# Side-chain substitutions in a minibinder against an actinomycete pyrroline-5-carboxylate reductase domain protein

The site poses a mixed chemical problem: a binder must cover exposed aromatic and aliphatic side chains while also accommodating loops that carry charges and free backbone groups. The target is a pyrroline-5-carboxylate reductase catalytic N-terminal domain-containing protein from Actinomycetota, and the binder has 63 residues. All structures and binding changes described here are computed, and none is confirmed by measurement.

Target sequence: MNISVLGTGMVGRTIAGRLHELGHTVAIGTRDPQATLARVDPDQMGNPPFTTWHAAHPGVELTTFADAAARASLLVNASSGGATLDVLDLAGADNLRGKVLLDVANPLDFSAGFPPTLSVKDTDSLAEQVQRAYPEVKVVKSLNTLTASLMVDPGSLGESSTVFVSGDDAGAKAEVVELLKSFGHDDVIDLGPLETARGTEMLLPLWLRVMGALGTGQFNFKVVR

Starting binder: MEKIKMTRKEFKELQREVFSLLFGEPEGESPTDDEEVRKKLFKDFAEWVKKNINIEIEDVDDD

Computed backbone of the complex, before any changes:
Amino acid sequence: MNISVLGTGMVGRTIAGRLHELGHTVAIGTRDPQATLARVDPDQMGNPPFTTWHAAHPGVELTTFADAAARASLLVNASSGGATLDVLDLAGADNLRGKVLLDVANPLDFSAGFPPTLSVKDTDSLAEQVQRAYPEVKVVKSLNTLTASLMVDPGSLGESSTVFVSGDDAGAKAEVVELLKSFGHDDVIDLGPLETARGTEMLLPLWLRVMGALGTGQFNFKVVR
Amino acid sequence: MEKIKMTRKEFKELQREVFSLLFGEPEGESPTDDEEVRKKLFKDFAEWVKKNINIEIEDVDDD
């Protein structure tokens, strides 16, 4: 399948690399590919620069948001929640129209420092904001509830854990569920319409408290039933 | 409940993991690109960890 990942950060690289390993044709979209490749130092968090990662993944093409969106049959939004609408504007509504968009972002607000608050919650969601802005896109919310490595390799935990899908298009959700299963997710709960993304987007405060209690981000939740 | 002890190196790895998840790809301006914002966020994270959750950072070097 032709899959494009929007964003060159650790989430985007991790998803793109795994999709490529699974045999998909993968492109990563960014604002300015030349500027991205010119950055040769680790980022401010100590992650390697994109160009170091890209040298190890020559089969994954780096291109603009618009070109990445135009060529894809399925898109992954791996941009930050604060940047998502700007990224999709650069991708272009015509390029996005009719396509499945897997949204993994969290609507985080750092204006008061750490811990972040949620910029939208309760009666709305980032996923719903995206769907309203792009009514012809098939938005599916998933994977925003665990770290990037676990998004694409949940088996590394050594036992089953749960991820969710939310979205208004049944075919788009089924396509995303197949993708999640190909990563190794064996417990996928369809929460129903996109409105249910409000719940999974509001999981982050609990995630932070569990991270603190365990001293690691290498965990996920399980719905035992 | 006993606090989890970790080295400063282990704490920085946890910080990297958490902020990489939380920020995603900053295809616009990232909070961590501004030096003053970055320093405040990392300080807030360290204080939040020490004060409010079950982690204690071992203070072996101030380097």

Each mutant is built on, and compared with, the incumbent, the best design up to that point. Target residues are identified as such, and all others belong to the binder.

(1) E27L+I53V alters two loop residues. E27 hydrogen-bonds to target T8, T30 and R31, and I53 rests on target G212. The binder with E27L+I53V is predicted to bind about as avidly as the incumbent, which is retained. V53 still meets target G212, whereas L27 makes no lasting contact. The hydrogen bonds of E27 therefore appear to contribute little net benefit.

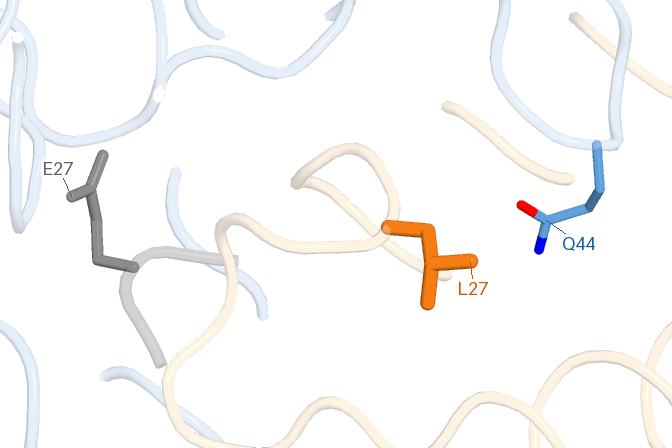
E27L near target Q44, with the old binder overlaid on the new pose; in close-ups the old side chain is gray, the new one orange and target residues blue. In every panel, a dashed line is a polar contact in that particular model; the description keeps to bonds found in a majority of the models.

(2) In G24I+D44E, the original loop glycine only grazes target V11 and A78, while D44, in helix 2, lies against target F114 and hydrogen-bonds to its backbone. Carrying G24I+D44E, the binder is predicted to attach more firmly, and it becomes the incumbent. E44 keeps the hydrogen bond, and I24 reaches target F110. Covering that ring with an aliphatic side chain is a plausible gain, although the two substitutions are not separated.

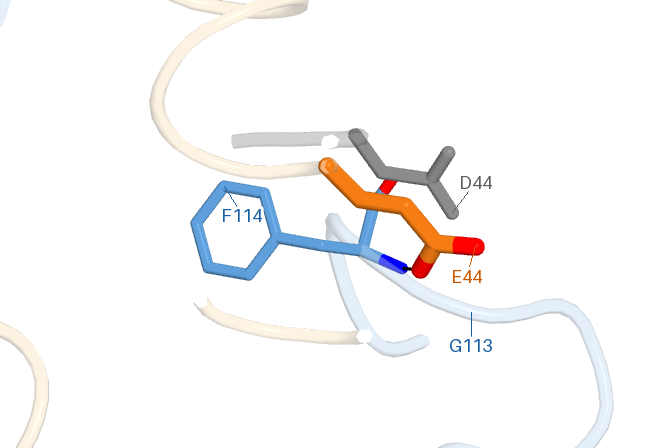
D44E beside target G113 and F114.

(3) E17L+N54H replaces a helix 1 glutamate that hydrogen-bonds to target Q218 and the backbone of target G217, and a loop asparagine at the fringe of target G212. With E17L+N54H, the binder is expected to bind much as before, so the incumbent stands. L17 lies against target T147, W207 and G217, and H54 remains peripheral. New nonpolar contact may offset the lost hydrogen bonds.

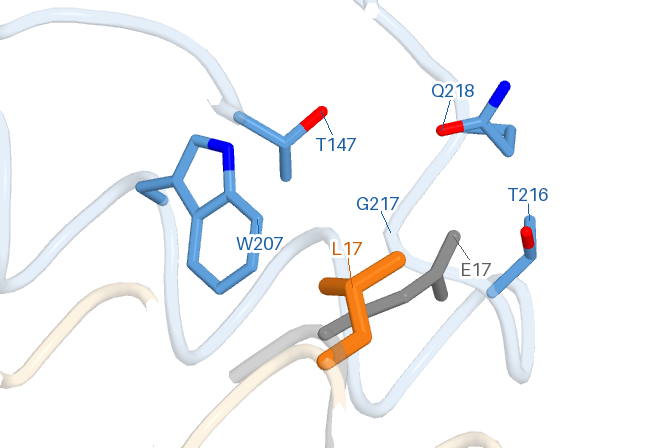
E17L among target T147, W207, G217 and Q218.

(4) I4F+F19I changes I4, which contacts target L214 from strand 1, and F19, which contacts target M45 from helix 1. The complex is expected to form less readily, and neither substitution is kept. F4 spreads over target A213, L214 and G215, and I19 still touches target M45, but F23 loses target A78 and S79. A β-branched residue in helix 1 may disturb the loop that follows, though F4 could also be responsible.

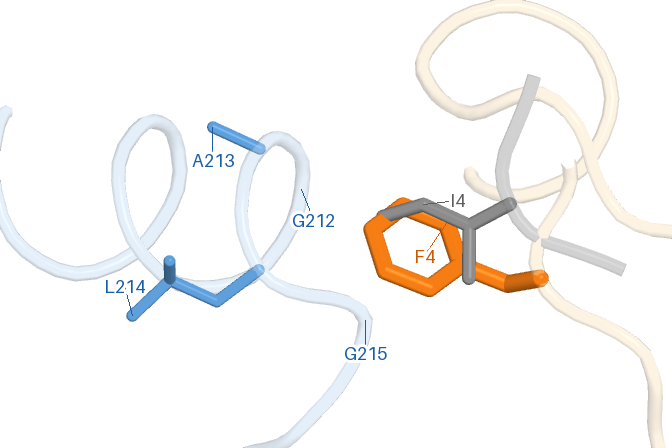
I4F beside target A213, L214 and G215.

(5) E17Y+F19Y places tyrosines at the helix 1 positions that engage target G217 and Q218 (E17) and target M45 (F19). This variant is computed to bind less tightly than the incumbent and is discarded. No reliable binding geometry emerges, so contacts cannot explain the result. Both mutants that replace F19 fare worse, which hints that phenylalanine suits that position.

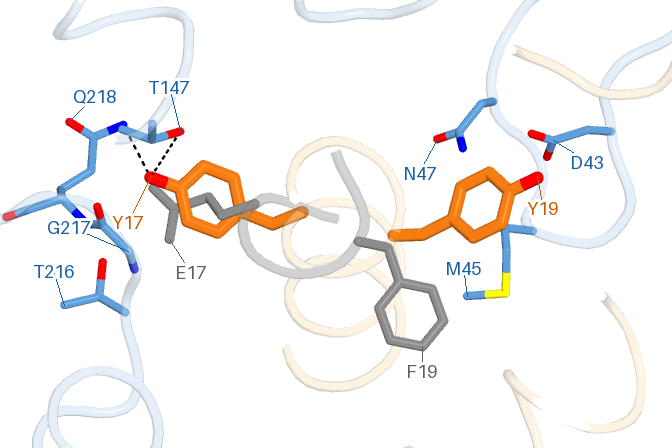
E17Y+F19Y with target M45, N47, G217 and Q218.

(6) P26K+E27R alters adjacent loop residues, of which P26 touches target D43 and E27 hydrogen-bonds to target T8. The pair reduces predicted affinity and is not retained. K26 scarcely reaches target D43, and R27 sits close to the like charge of target R39. Because leucine is tolerated at position 27, repulsion or the loss of proline's rigidity is a likelier cause than removal of the glutamate.

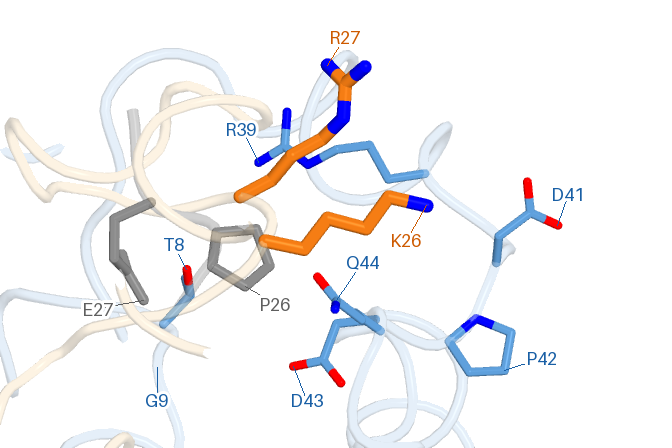
P26K+E27R near target T8, R39 and D43.

(7) K12L+I24G+T32S changes K12, which has no persistent target contact, and the loop residues I24 and T32, which both touch target F110. This binder is predicted to bind less avidly than the incumbent, which stays. L12 remains off the interface and S32 still meets target F110, but G24 merely brushes target S80, and F23 shifts from target V11 and A78 to target F110. This supports a role for I24 in mutant 2 without isolating it.

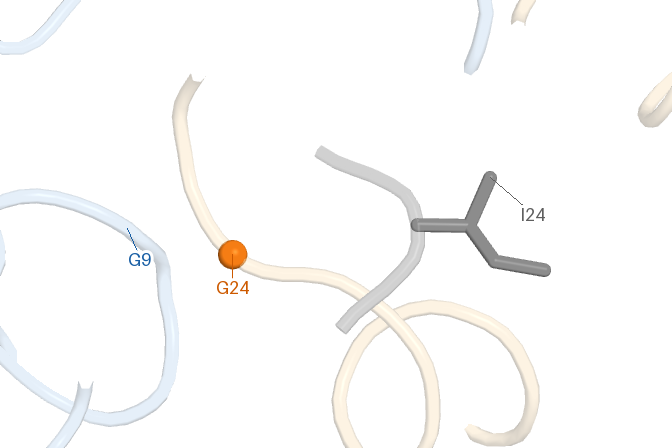
I24G near target G9, with the old binder overlaid on the new pose.

(8) In E29D+R38V, the original loop glutamate forms a salt bridge with target R31 and touches target F65 and V87, while R38, in helix 2, has no regular partner. The binder is predicted to attach with about equal firmness, leaving the incumbent unchanged. D29 preserves the salt bridge and the contact with target F65, and V38 meets target Q44. A shorter acid seems sufficient to pair with the arginine.

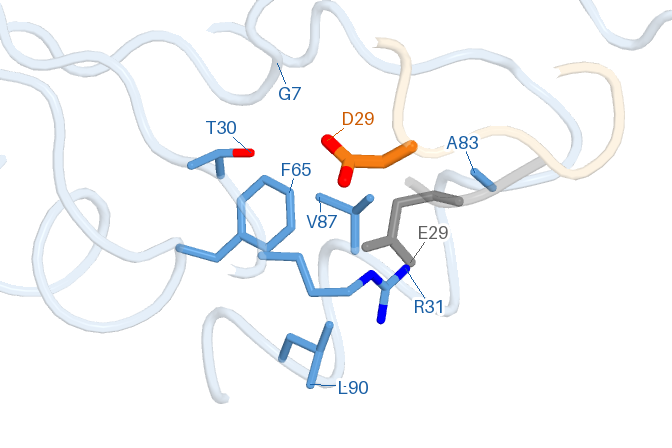
E29D with target R31, F65 and V87.

(9) R38F+N52L replaces two helix 2 residues, the unengaged R38 and N52, which skims target R209. With R38F+N52L, the binder is expected to bind about as before, and the incumbent is kept. F38 lies against target Q44 and M45, while L52 stays marginal. As in mutant 8, added nonpolar contact at position 38 brings no evident gain, perhaps because it lies at the rim of the interface.

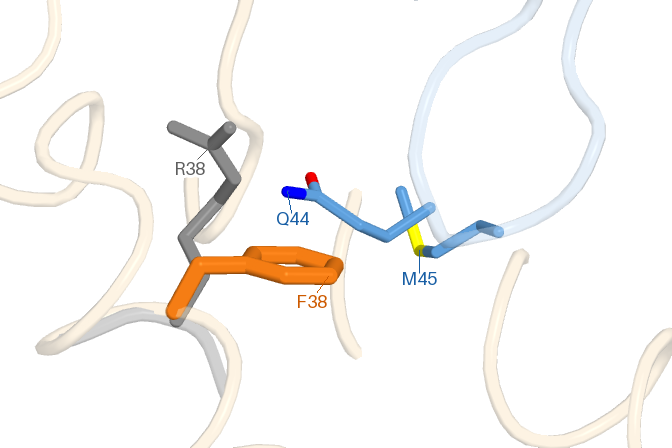
R38F beside target Q44 and M45.

(10) Q15N+T32I+L41T changes Q15, in slight contact with target M45; T32, on target F110; and L41, which spans target F110, G113 and F114 from helix 2. The complex is expected to form less readily, so the mutant is dropped. N15 and I32 keep their predecessors' partners, but T41 retains only target F110. A short, polar side chain probably covers this aromatic loop poorly, although the other substitutions may contribute.

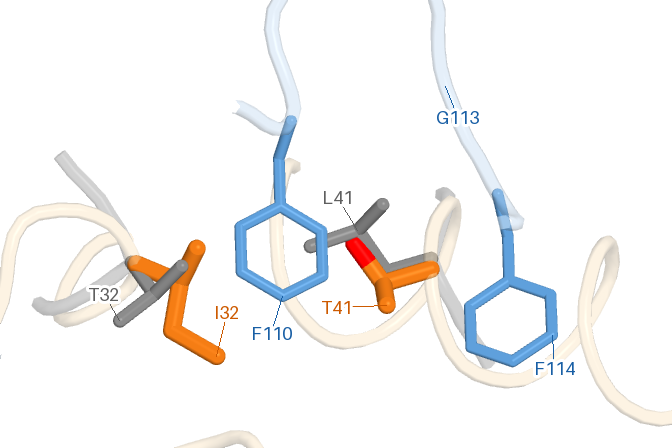
L41T+T32I with target F110, G113 and F114.

(11) S20Q+E29V replaces S20, a helix 1 residue loosely adjoining target M10, V11 and N47, and E29, the salt-bridge partner of target R31. The variant is computed to bind less tightly than the incumbent and is set aside. Q20 contacts target M10, and V29 touches target R31 and A83 but cannot pair with a charge. Given that aspartate is tolerated in mutant 8, loss of the acid is a reasonable explanation.

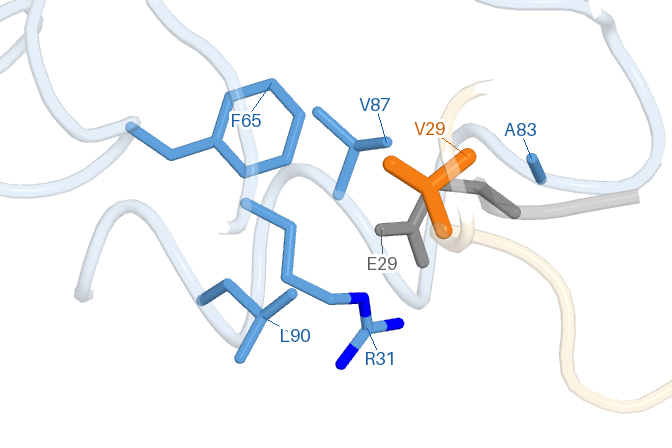
E29V with target R31, F65, A83 and V87.

(12) I24L+W48K changes I24, on target F110, and W48, which extends from helix 2 across target F114, P115, L208, R209 and M211. The pair sharply reduces predicted affinity and is rejected. The modelled complex is too uncertain to yield contacts. Chemically, W48K is the stronger suspect, since it swaps a broad ring for a positive charge on a largely nonpolar patch beside an arginine, whereas I24L is conservative.

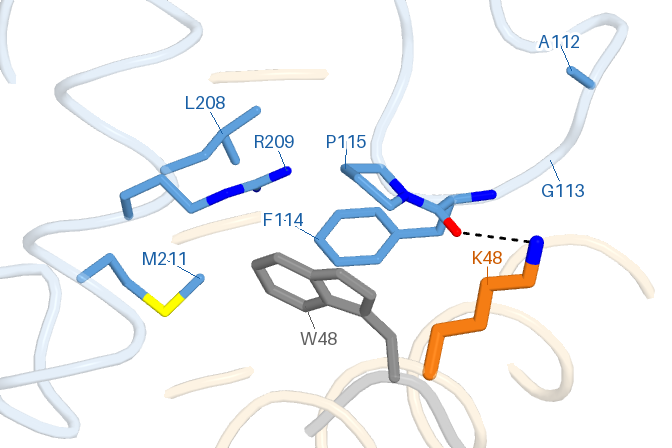
W48K with target F114, P115, L208, R209 and M211.

(13) F45I+N52Q alters helix 2, where F45 contacts target F114 and N52 lies at the edge of target R209. This binder is expected to bind less avidly than the incumbent, which remains. I45 still touches target F114 and Q52 gains a hydrogen bond to target R209, but I4 and M6 lose target L214 and G215, respectively. The phenyl ring may help seat the binder in a way that the new hydrogen bond cannot replace.

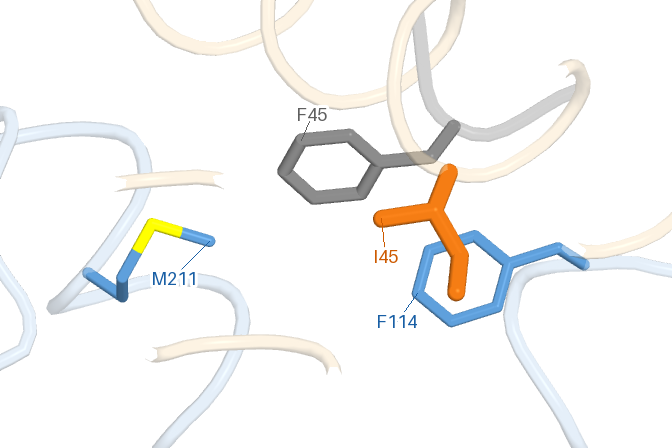
F45I beside target F114 and M211.

(14) In L21F+G28E, the original helix 1 leucine contacts only target W207, and the loop glycine grazes target R31. Carrying L21F+G28E, the binder is predicted to attach far more firmly, and it becomes the incumbent. F21 reaches target N144, T145, L146, T147, L204 and W207, suggesting that it fills a recess that leucine leaves partly empty. E28 lies along target R31, and D33 gains a salt bridge with target R39. Better filling and charge pairing may both contribute.

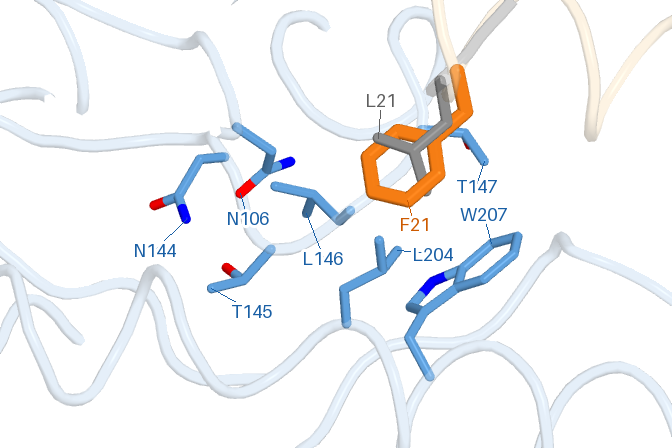
L21F among target N144, T145, L146, T147, L204 and W207.

(15) E27S+E29D shortens two loop acids. E27 hydrogen-bonds to target T8 and the backbone of target G9, and E29 pairs with target R31. With E27S+E29D, the binder is predicted to bind more avidly, and this mutant takes over as incumbent. S27 makes little contact, while D29 keeps the salt bridge and hydrogen-bonds to target T30 and the backbone of target R31. E28 adds hydrogen bonds to target R31 and T36. Since the earlier mutant carrying E29D is computed to be neutral, the gain probably depends on S27 or the newly acquired E28 letting the loop settle differently.

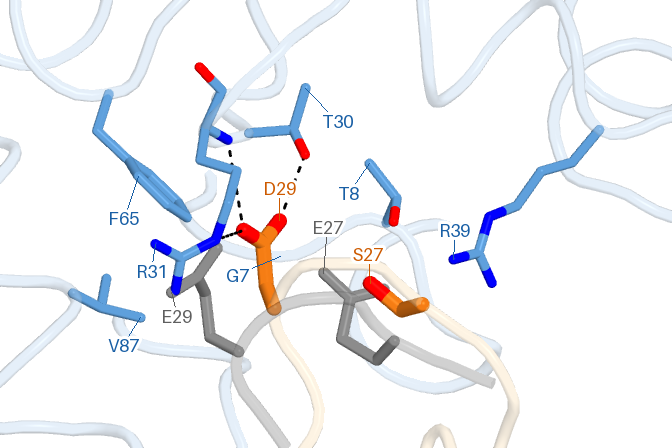
E27S+E29D near target T8, T30, R31, R39 and F65.

(16) E35P+I53A+D63N changes E35, in helix 2 and marginal to target Q44; I53, on target G212; and the C-terminal D63, which is off the interface. The complex is expected to form more readily, and all three substitutions are carried forward. P35 and N63 add no contacts. A53 stays on target G212, and N54 now forms a backbone-to-backbone hydrogen bond with that glycine and touches target A213. Alanine may permit a closer approach than isoleucine or valine, though its effect is not isolated.

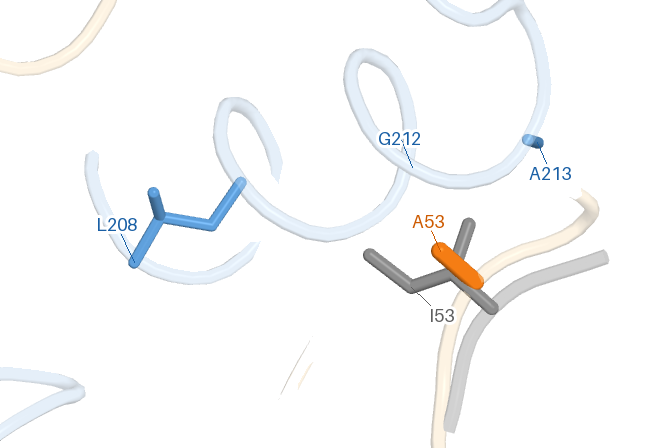
I53A beside target L208, G212 and A213.

(17) R38K+A53K puts lysine in place of R38, which brushes target Q44, and A53, which rests on target G212. The variant is predicted to bind less tightly than the incumbent and is not adopted. K38 gains a salt bridge with target D43, but K53 has no stable contact. Position 38 tolerates valine and phenylalanine, so the long, charged side chain at position 53 is the likelier liability.

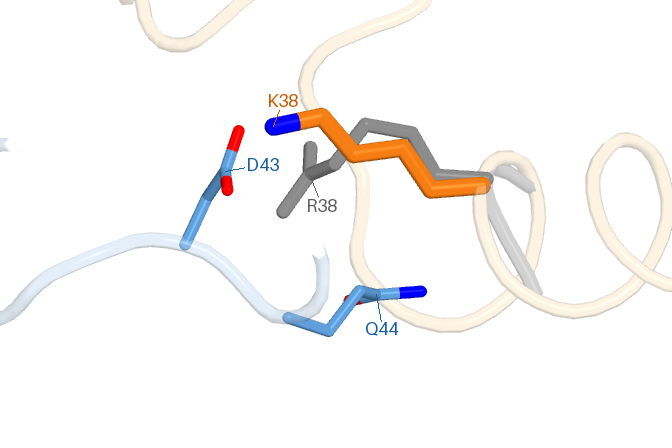
R38K with target D43 and Q44.

(18) V18I+L41V adds a carbon to V18, which contacts target W207 and M211 from helix 1, and removes one from L41, on target F110, G113 and F114. The pair greatly reduces predicted affinity, and the incumbent holds. Both new residues keep the same partners, while L22 loses target F114 and E28 loses contact with target R31. These shifts do not readily explain so large a change. Both mutants with a short, β-branched residue at position 41 fare worse, but crowding by I18 is also possible.

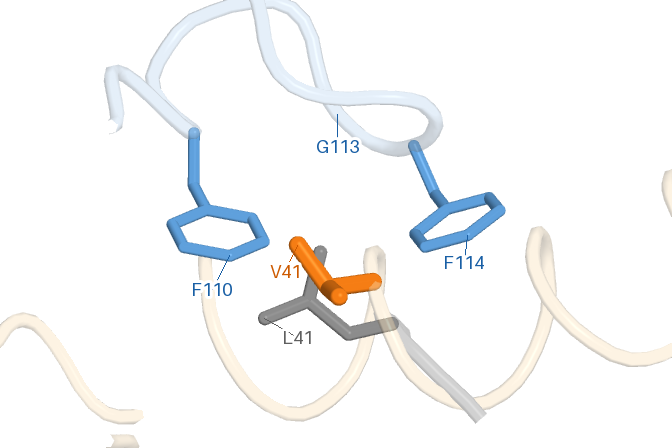
L41V with target F110, G113 and F114.

The best design overall is mutant 16, which carries L21F+G24I+E27S+G28E+E29D+E35P+D44E+I53A+D63N. It is predicted to bind far better than the starting binder, and its interface is modelled with confidence.

Final binder: MEKIKMTRKEFKELQREVFSFLFIEPSEDSPTDDPEVRKKLFKEFAEWVKKNANIEIEDVDDN

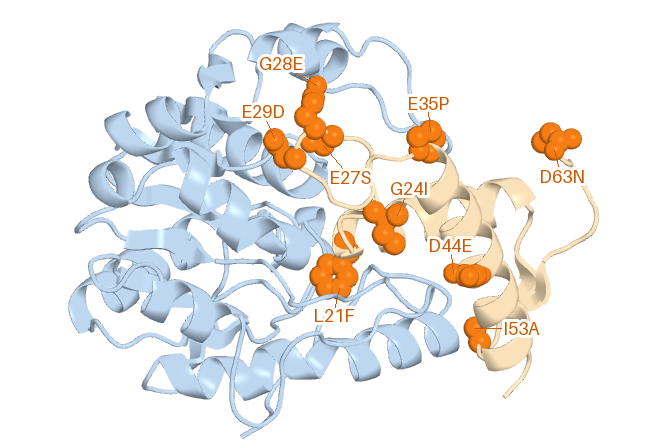
The final complex, with the target pale blue, the binder pale orange and side chains that differ from the start shown as orange spheres.

The predictions favor a closely fitted nonpolar core, although most assignments rest on substitutions made in combination. Helix 1 supplies V18 against target W207 and M211, F19 against target M45, and an aromatic F21 in the recess between target N144–T147, L204 and W207. L22, I24, L41, F45 and W48 cover the target's F110–P115 loop and adjoining helix, with leucine preferred at 41 and aromatic rings at 45 and 48.

Around this core, the predictions favor acids at 28, 29 and 33 facing target R31 and R39, serine at 27 alongside them, and a small nonpolar residue at 53 against target G212. They disfavor positive charge near the target's arginines, lysine at 53, loss of the acid at 29, and smaller, β-branched replacements at 19, 41 and 45. Extra contacts at position 38 or 52 bring no evident benefit in the combinations tried.